# Shaping a nanobody against CutA

The target was the bacterial divalent-cation tolerance protein CutA: MADAVLVLTTVADDEHAERLPRLLIEERLAACVNVYPSMISIYHWKGRIERDAERQVVIKTTRARLEKLERRLKESHPYELPEFLVLNTDGGSDAYLNWVDEETR

The starting binder was a 119-residue nanobody: QVQLVESGGGLVQAGGSLRLSCAASGITDEINWMGWYRQAPGKERELVAGINVKYGSTYYADSVKGRFTISRDNAKNTVYLQMNSLKPEDTAVYYCAAIIGRGRGNRYWGQGTQVTVSS

Predicted starting complex, target first:
């Protein structure tokens, strides 16, 4: 059974919100990438509180792909420090997990 | 102040080539990403090619893969778009864009340069 993980990243509310997910799917680094509607991000950056419009991106992949996924995302992402947070799954339906494994080979 | 200035547009016959240049000035932060967009009459602006400045990774729209090449001059804040095997459907105003600054950065646009490909 594949060790499925979710990876969180964010993008600006622009064309990169489609470009980056398509790239990950085309290179089989993810089985599915969800791009959520625009949101407000509030955060500290270099001594200031910033407010930006962003899109949350959820990447469904396997643990085996994580190293390559991180490298490829870092290389292709326009941000200086792109978000890359890994969430483990406690399981899933067999059919869905098999599909995730098949699409990330 | 950040300014992006495109050059190299013009009229060319189908099958020909053009090289676009985009010079960035007024830069006080790192450039994270640079790209070329185009907008044909009656259409939305589309990303044609992009380059991650730090890592050198490139992106191309499917419609231009194998024909267009984006590159950057390391000694200058200049990005180029070599456009080969041009087709009439490549006719558009081409815009340079850059994402500059720490964190997520800010996007800056050039004023555009016209490329017209005649059949």
């Amino acid at each position: 059974m594949a060790d499925a993980v979710l990876v969180l990243t964010t993008v600006a509310d622009d064309e990169h919100a489609e470009r980056l997910p398509r790239l990950l799917i085309e290179e089989r680094l993810a089985a599915c990438v969800n791009v959520y509607p625009s949101m407000i991000s509030i955060y500290h950056w270099k001594g200031r509180i910033e407010r930006d419009a962003e899109r949350q991106v959820v990447i469904k992949t396997t643990r085996a792909r994580l190293e390559k996924l991180e490298r490829r995302l870092k290389e292709s992402h326009p941000y200086e420090l792109p978000e890359f947070l890994v969430l483990n799954t406690d399981g899933g339906s067999d059919a869905y997990l098999n599909w995730v494994d098949e699409e990330t080979r | 102040q950040v300014q992006l200035v495109e050059s190299g547009g013009g009229l060319v016959q189908a099958g020909g080539s053009l090289r676009l240049s985009c010079a960035a000035s007024g830069i006080t932060d790192e450039i994270n990403w640079m790209g070329w967009y185009r907008q044909a009459p009656g259409k939305e602006r589309e990303l044609v090619a992009g380059i991650n400045v730090k890592y050198g990774s490139t992106y191309y729209a499917d419609s231009v893969k194998g024909r267009f090449t984006i590159s950057r001059d390391n000694a200058k804040n200049t990005v180029y778009l070599q456009m080969n095997s041009l087709k009439p459907e490549d006719t558009a105003v081409y815009y340079c864009a850059a994402i500059i600054g720490r964190g997520r950065g800010n996007r800056y646009w050039g004023q555009g340069t016209q490329v017209t490909v005649s059949s």

The site on CutA combined acidic residues (Asp13, Asp14, Glu15, Asp52, Glu54, Glu80), aromatic rings (Tyr43, Trp45, Tyr79) and a helical surface bearing Arg19, Lys74 and Glu75. All three of the nanobody's binding loops, CDR1 to CDR3, took part in the starting interface.

All structures and binding effects here were predicted by computation, not measured in a laboratory. Each step mutated the working design, meaning the best design so far. Numbering is sequential along each chain, without an antibody scheme, and residues belong to the binder unless assigned to the target.

## Step 1: Arg104→Asp

Binding was evaluated for Arg104→Asp in CDR3, which was predicted to make little difference. Arginine had hydrogen-bonded to target Tyr43 and formed a salt bridge with target Glu54, whereas aspartate sat near the like charge of target Asp52. Arg102 took over the salt bridge, which may have offset the loss. The starting design was kept.

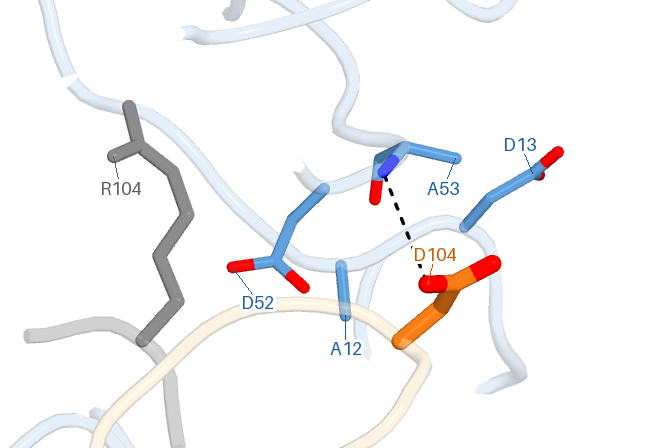
Arg104→Asp near target Asp13 and Asp52, with the old binder laid onto the new pose, the old side chain gray, the new one orange and target residues blue. The close-ups each come from a single predicted structure, whose polar contacts are dashed; the text follows the consensus of the predictions, so the two can differ.

## Step 2: Ser57→Leu and Arg107→Tyr

Against the working design, Ser57→Leu in CDR2 with Arg107→Tyr in CDR3 lost on predicted binding. Ser57 had rested against target Glu75, and Arg107 had formed salt bridges with target Asp14 and Glu15. Tyrosine cannot replace that charge, but the variant could not be placed reliably, and neither mutation could be blamed alone. Both were dropped.

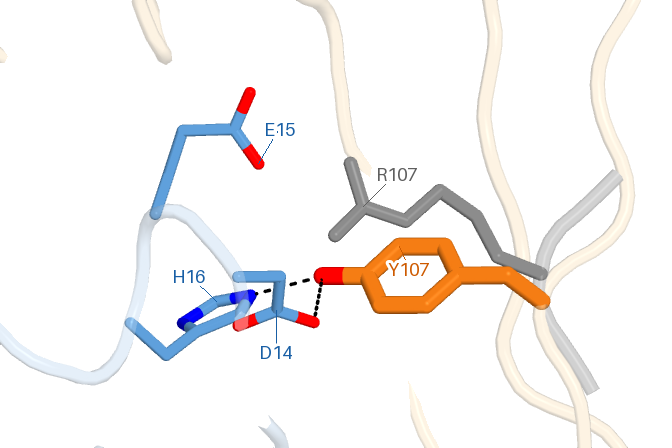
Arg107→Tyr beside target Asp14, Glu15 and His16.

## Step 3: Gly101→Tyr and Gly105→Ser

With Gly101→Tyr and Gly105→Ser in CDR3, the predicted interaction gained greatly in strength. The glycines had made little contact. Tyr101 now lay against target Tyr43, Trp45 and Glu80, sharing a backbone hydrogen bond with the last, while Ser105 hydrogen-bonded to target Asp52 through both backbone and side chain.

The pose shifted, and Arg102 reached target Tyr43, Glu54 and Tyr79. A ring among rings and a hydroxyl beside a carboxylate both made chemical sense, though this step could not separate their effects. Both entered the working design.

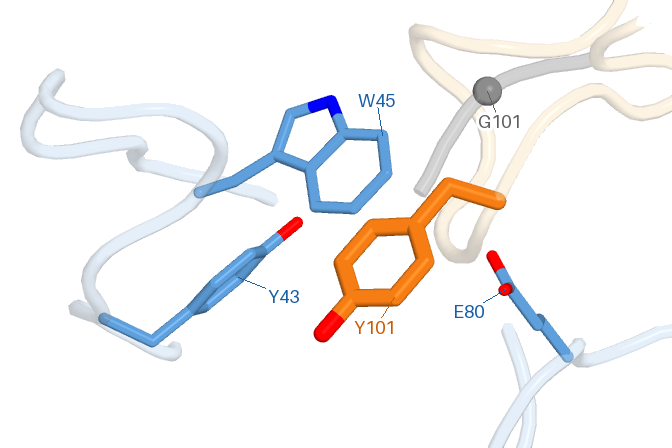
Gly101→Tyr with target Tyr43, Trp45 and Glu80, the old binder laid onto the new pose.

## Step 4: Asn32→Arg and Arg102→Ala

Evaluated together, Asn32→Arg in CDR1 and Arg102→Ala in CDR3 badly hurt predicted binding. Asn32 had hydrogen-bonded to the backbone of target Pro78 and Tyr79, and Arg102 had paired with target Glu54. No dependable pose emerged to show what replaced these contacts, and the pair was discarded.

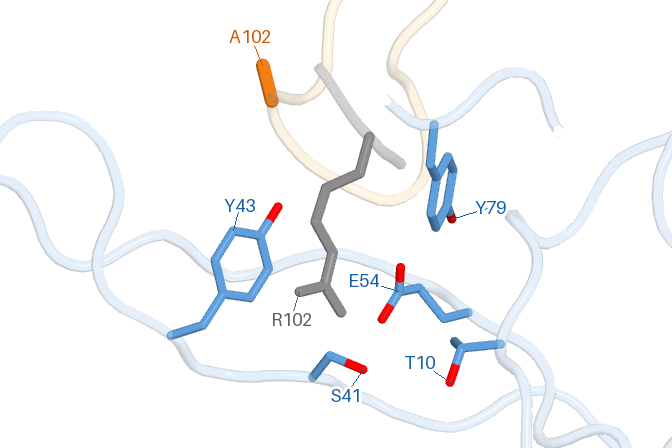
Arg102→Ala near target Tyr43, Glu54 and Tyr79, the variant laid onto the earlier design's pose.

## Step 5: Arg102→Met

The Arg102→Met variant was predicted to lose to the working design on binding. Methionine still touched target Tyr79, and its backbone hydrogen-bonded to target Tyr43, but a neutral side chain could not keep the salt bridge to target Glu54. Tyr101 also lost its backbone bond to target Glu80. Nonpolar contact apparently replaced only part of arginine's role, so Arg102 stayed.

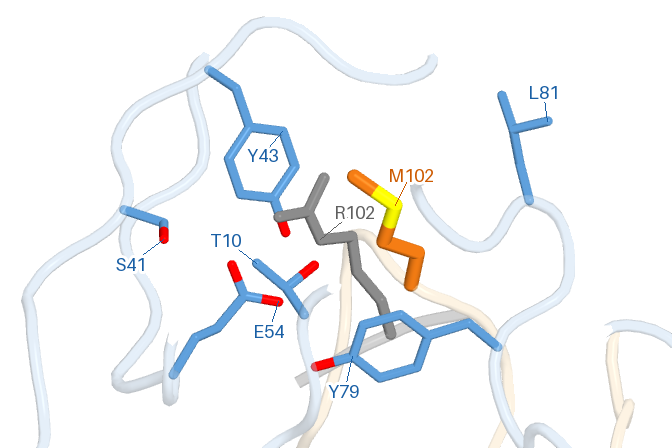
Arg102→Met among target Tyr43, Glu54 and Tyr79.

## Step 6: Arg102→Lys

The modelled interaction of the Arg102→Lys variant lost much of its strength. Lysine kept the charge but only grazed target Trp45, and the backbone bonds from Tyr101 to target Glu80 and from Gly103 to target Tyr79 disappeared. The position probably needed arginine's reach and flat guanidinium group, which can meet a carboxylate while lying against rings. Lysine was rejected.

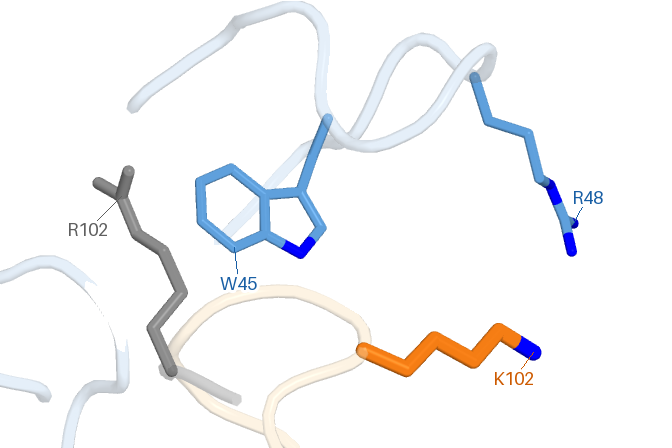
Arg102→Lys with target Trp45 and Arg48, the old binder laid onto the new pose.

## Step 7: Asn32→Ile

Binding was computed for Asn32→Ile, which hurt it severely. Asparagine had touched target Glu80 and bonded to the backbone of target Pro78 and Tyr79. Isoleucine's branched, nonpolar side chain cannot make such bonds, a plausible cause, although the variant's pose was too uncertain to confirm it. Asn32 remained.

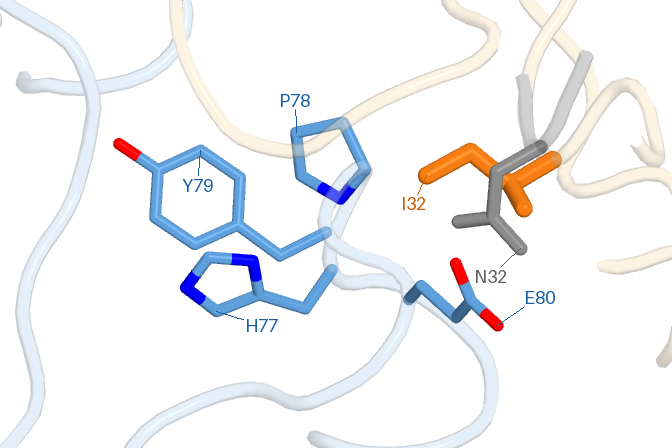
Asn32→Ile beside target His77, Pro78, Tyr79 and Glu80.

## Step 8: Arg102→Ala

Against the working design, Arg102→Ala alone lost heavily on modelled binding. Alanine touched target Trp45 and Glu80 in place of target Tyr43, Glu54 and Tyr79. Tyr101, Gly103 and Ser105 all lost hydrogen bonds, suggesting that arginine braced the surrounding loop. This mutation could have sufficed for the loss in step 4, and it was dropped again.

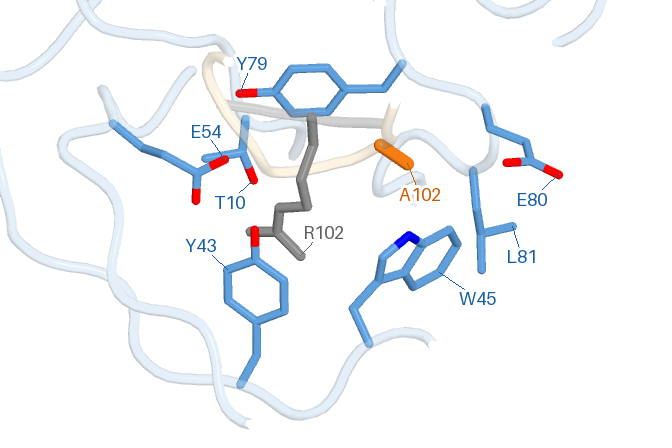
Arg102→Ala with target Tyr43, Trp45, Glu54, Tyr79 and Glu80.

## Step 9: Gly103→Ser and Arg107→Lys

The variant carrying Gly103→Ser and Arg107→Lys in CDR3 made a weaker predicted interaction. Lys107 preserved the salt bridges to target Asp14 and Glu15. Ser103, however, lacked glycine's backbone bond to target Tyr79, and Arg102 lost its bridge to target Glu54. Glycine may have allowed a loop shape that serine disfavored, but the mutations were not separated here. Neither was kept.

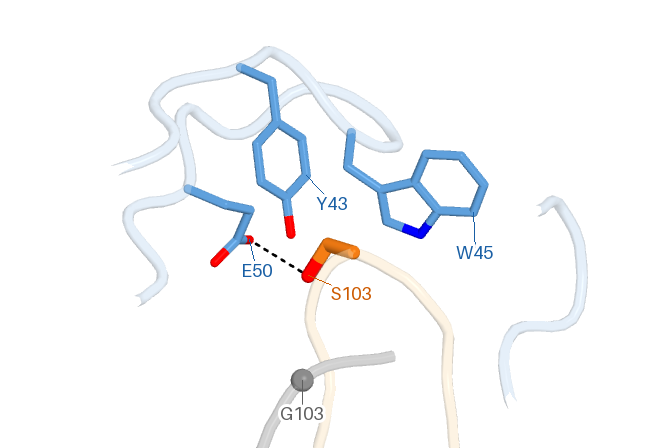
Gly103→Ser near target Tyr43, Trp45 and Glu50, the old binder laid onto the new pose.

## Step 10: Arg104→Lys

On evaluation, Arg104→Lys helped predicted binding. Like arginine, lysine hydrogen-bonded to the backbone of target Asp13 and used its own backbone to bond to target Asp52. It also settled against target Asp13, while Ile100 gained contact with target Trp45. The slimmer side chain may have fitted this acidic edge more closely. Lys104 was carried forward.

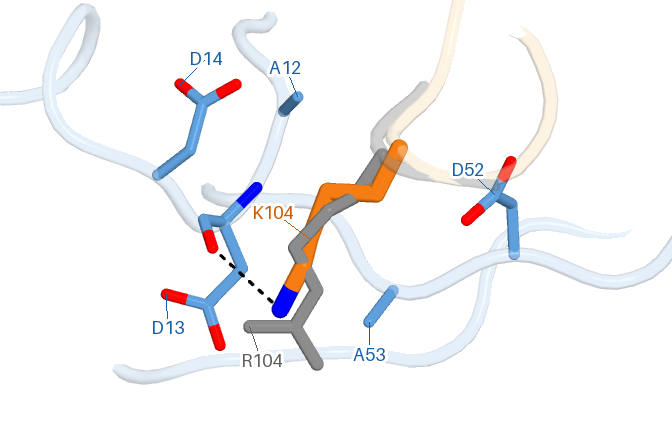
Arg104→Lys beside target Asp13, Asp14 and Asp52.

## Step 11: Arg107→Lys

Arg107→Lys alone was predicted to roughly tie with the working design on binding. Lysine gave up some close contact with target Asp14 but kept the salt bridges to target Asp14 and Glu15, so charge seemed to be what mattered. This also pointed to Gly103→Ser as the likelier cause of the loss in step 9. Arg107 was retained.

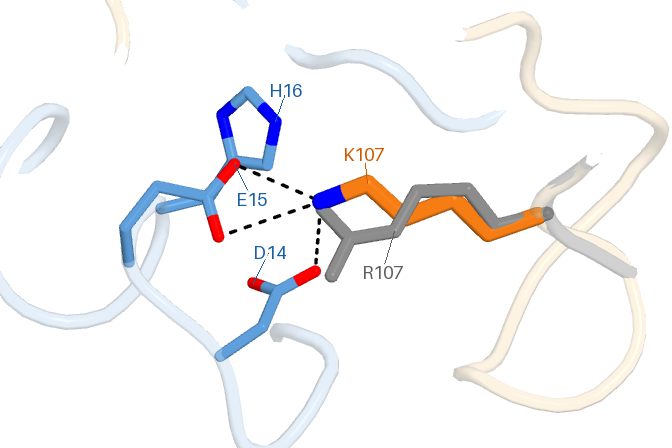
Arg107→Lys facing target Asp14, Glu15 and His16.

## Step 12: Asn32→Asp

The computed interaction of the Asn32→Asp variant lost strength. Asparagine had lain against target Tyr79 and Glu80, whereas aspartate only brushed target Pro78 and Glu80. The pose shifted, and Ile99 left target Pro78. Since the two side chains are similar in shape, repulsion from target Glu80 or loss of the amide donor was a reasonable explanation. The mutation was set aside.

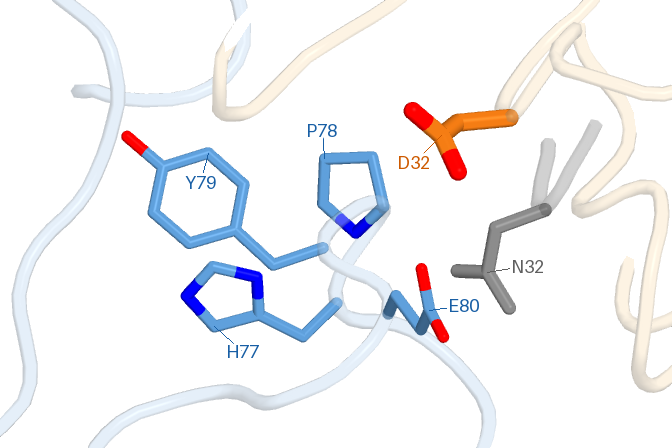
Asn32→Asp near target Pro78, Tyr79 and Glu80.

## Step 13: Ser105→Gly

Binding was evaluated for the reversion Ser105→Gly, which was predicted to hurt it. Serine's hydrogen bonds to target Asp52 vanished, and Tyr101 lost its contact with target Tyr43 and its backbone bond to target Glu80. Serine thus appeared to contribute in its own right, perhaps by steadying the loop, and it stayed.

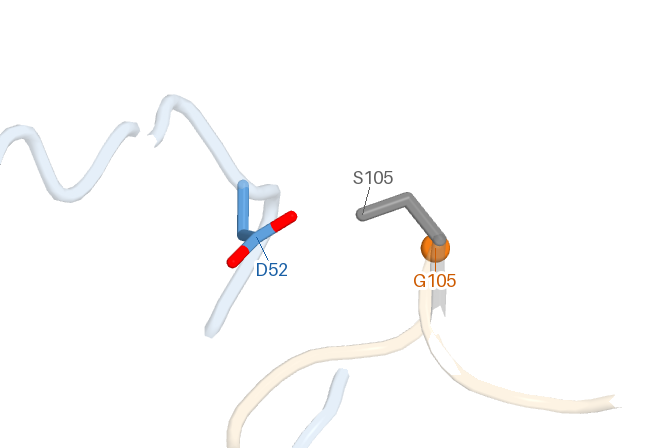
Ser105→Gly beside target Asp52.

## Step 14: Tyr59→Trp

Against the working design, Tyr59→Trp in CDR2 won on computed binding. Both rings leaned on target Arg19, so the contacts did not explain the gain, although a larger ring might offer arginine more surface. Trp59 joined the working design.

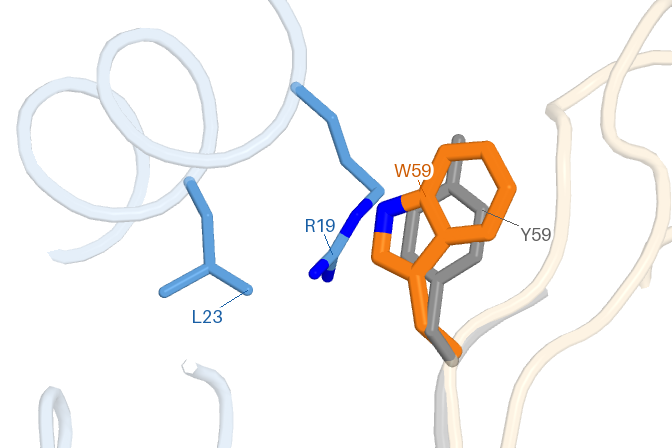
Tyr59→Trp with target Arg19 and Leu23.

## Step 15: Ser57→Thr and Ile99→Glu

With Ser57→Thr in CDR2 and Ile99→Glu in CDR3, the predicted interaction kept roughly the same strength. Threonine touched target Glu75 as serine had. Glu99 traded contact with target Pro78 for a hydrogen bond to target His16, but approached the like charges of target Asp14 and Glu15. Trp33 gained contact with target Arg19, while residues 103 to 105 lost backbone bonds. Gains and losses may have cancelled, and neither mutation was adopted.

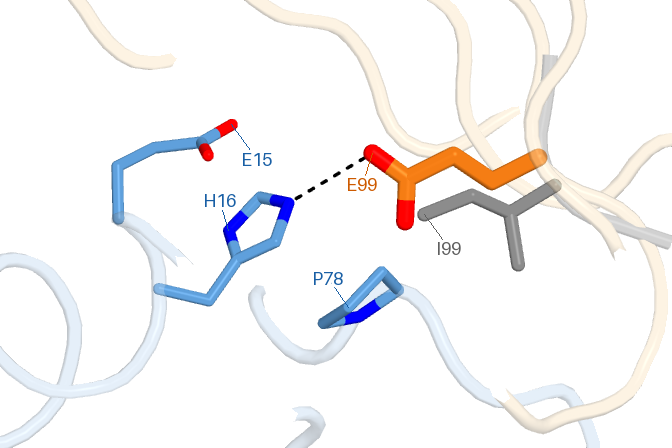
Ile99→Glu among target Glu15, His16 and Pro78.

## Step 16: Tyr55→Trp and Tyr101→Val

Assessed as a pair, Tyr55→Trp in CDR2 and Tyr101→Val in CDR3 greatly hurt modelled binding. Trp55 kept tyrosine's contacts with target Lys74 and Glu75. Val101 lost target Tyr43 and Glu80 and scarcely reached target Trp45, making it the stronger suspect, though unproven. Both were dropped.

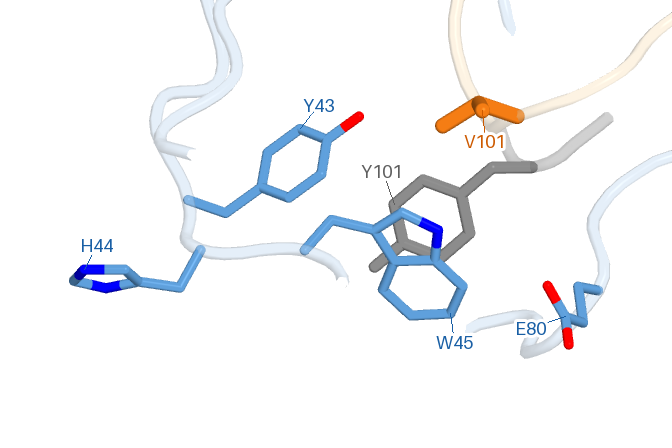
Tyr101→Val near target Tyr43, Trp45 and Glu80.

## Step 17: Tyr101→Leu

Tyr101→Leu fell far behind the working design on predicted binding. Leucine only skimmed target Trp45, Lys46 and Glu80, without tyrosine's backbone bond, and Lys104 and Ser105 lost their backbone bonds to target Asp52. Hydrophobicity alone seemed unable to replace tyrosine's long, flat side chain, so Tyr101 was kept.

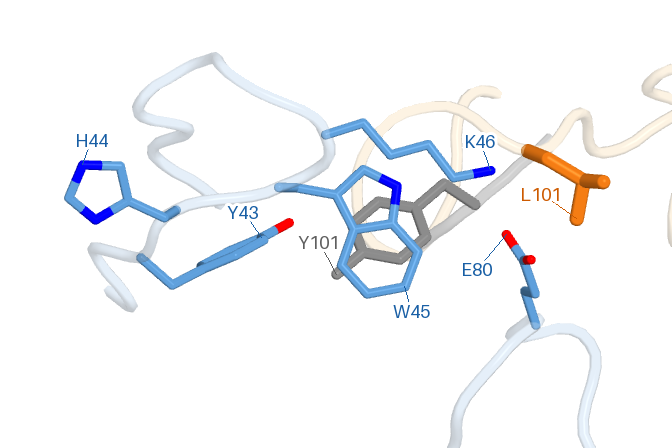
Tyr101→Leu with target Tyr43, Trp45, Lys46 and Glu80.

## The final design

The best design combined Tyr59→Trp, Gly101→Tyr, Arg104→Lys and Gly105→Ser. It was predicted to bind far better than the start, with a confidently modelled interface.

Its sequence was: QVQLVESGGGLVQAGGSLRLSCAASGITDEINWMGWYRQAPGKERELVAGINVKYGSTWYADSVKGRFTISRDNAKNTVYLQMNSLKPEDTAVYYCAAIIYRGKSNRYWGQGTQVTVSS

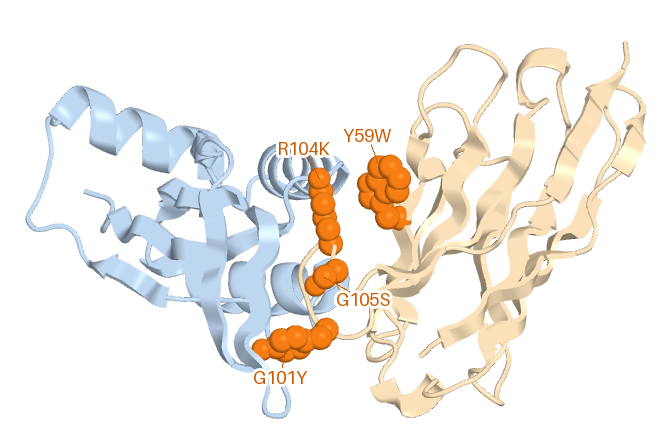
The whole final complex, with CutA pale blue, the binder pale orange and side chains that differ from the start as orange spheres.

## What CutA wanted from a binder

The predictions favored an interface carried by CDR3. They preferred tyrosine at 101 against target Tyr43, Trp45 and Glu80, arginine specifically at 102 to reach target Glu54, and serine at 105 to hydrogen-bond with target Asp52. Glycine was probably preferable at 103. Lysine was predicted to outperform arginine at 104, while either served at 107 beside target Asp14 and Glu15. Outside CDR3, the predictions favored a neutral amide at 32 and tryptophan at 59 against target Arg19.

They disfavored aliphatic replacements at 101, methionine, lysine or alanine at 102, glycine at 105, and isoleucine or aspartate at 32. Even on this acidic site, charge alone was a poor guide: exchanging arginine for lysine was predicted to be very costly at 102, helpful at 104 and about neutral at 107.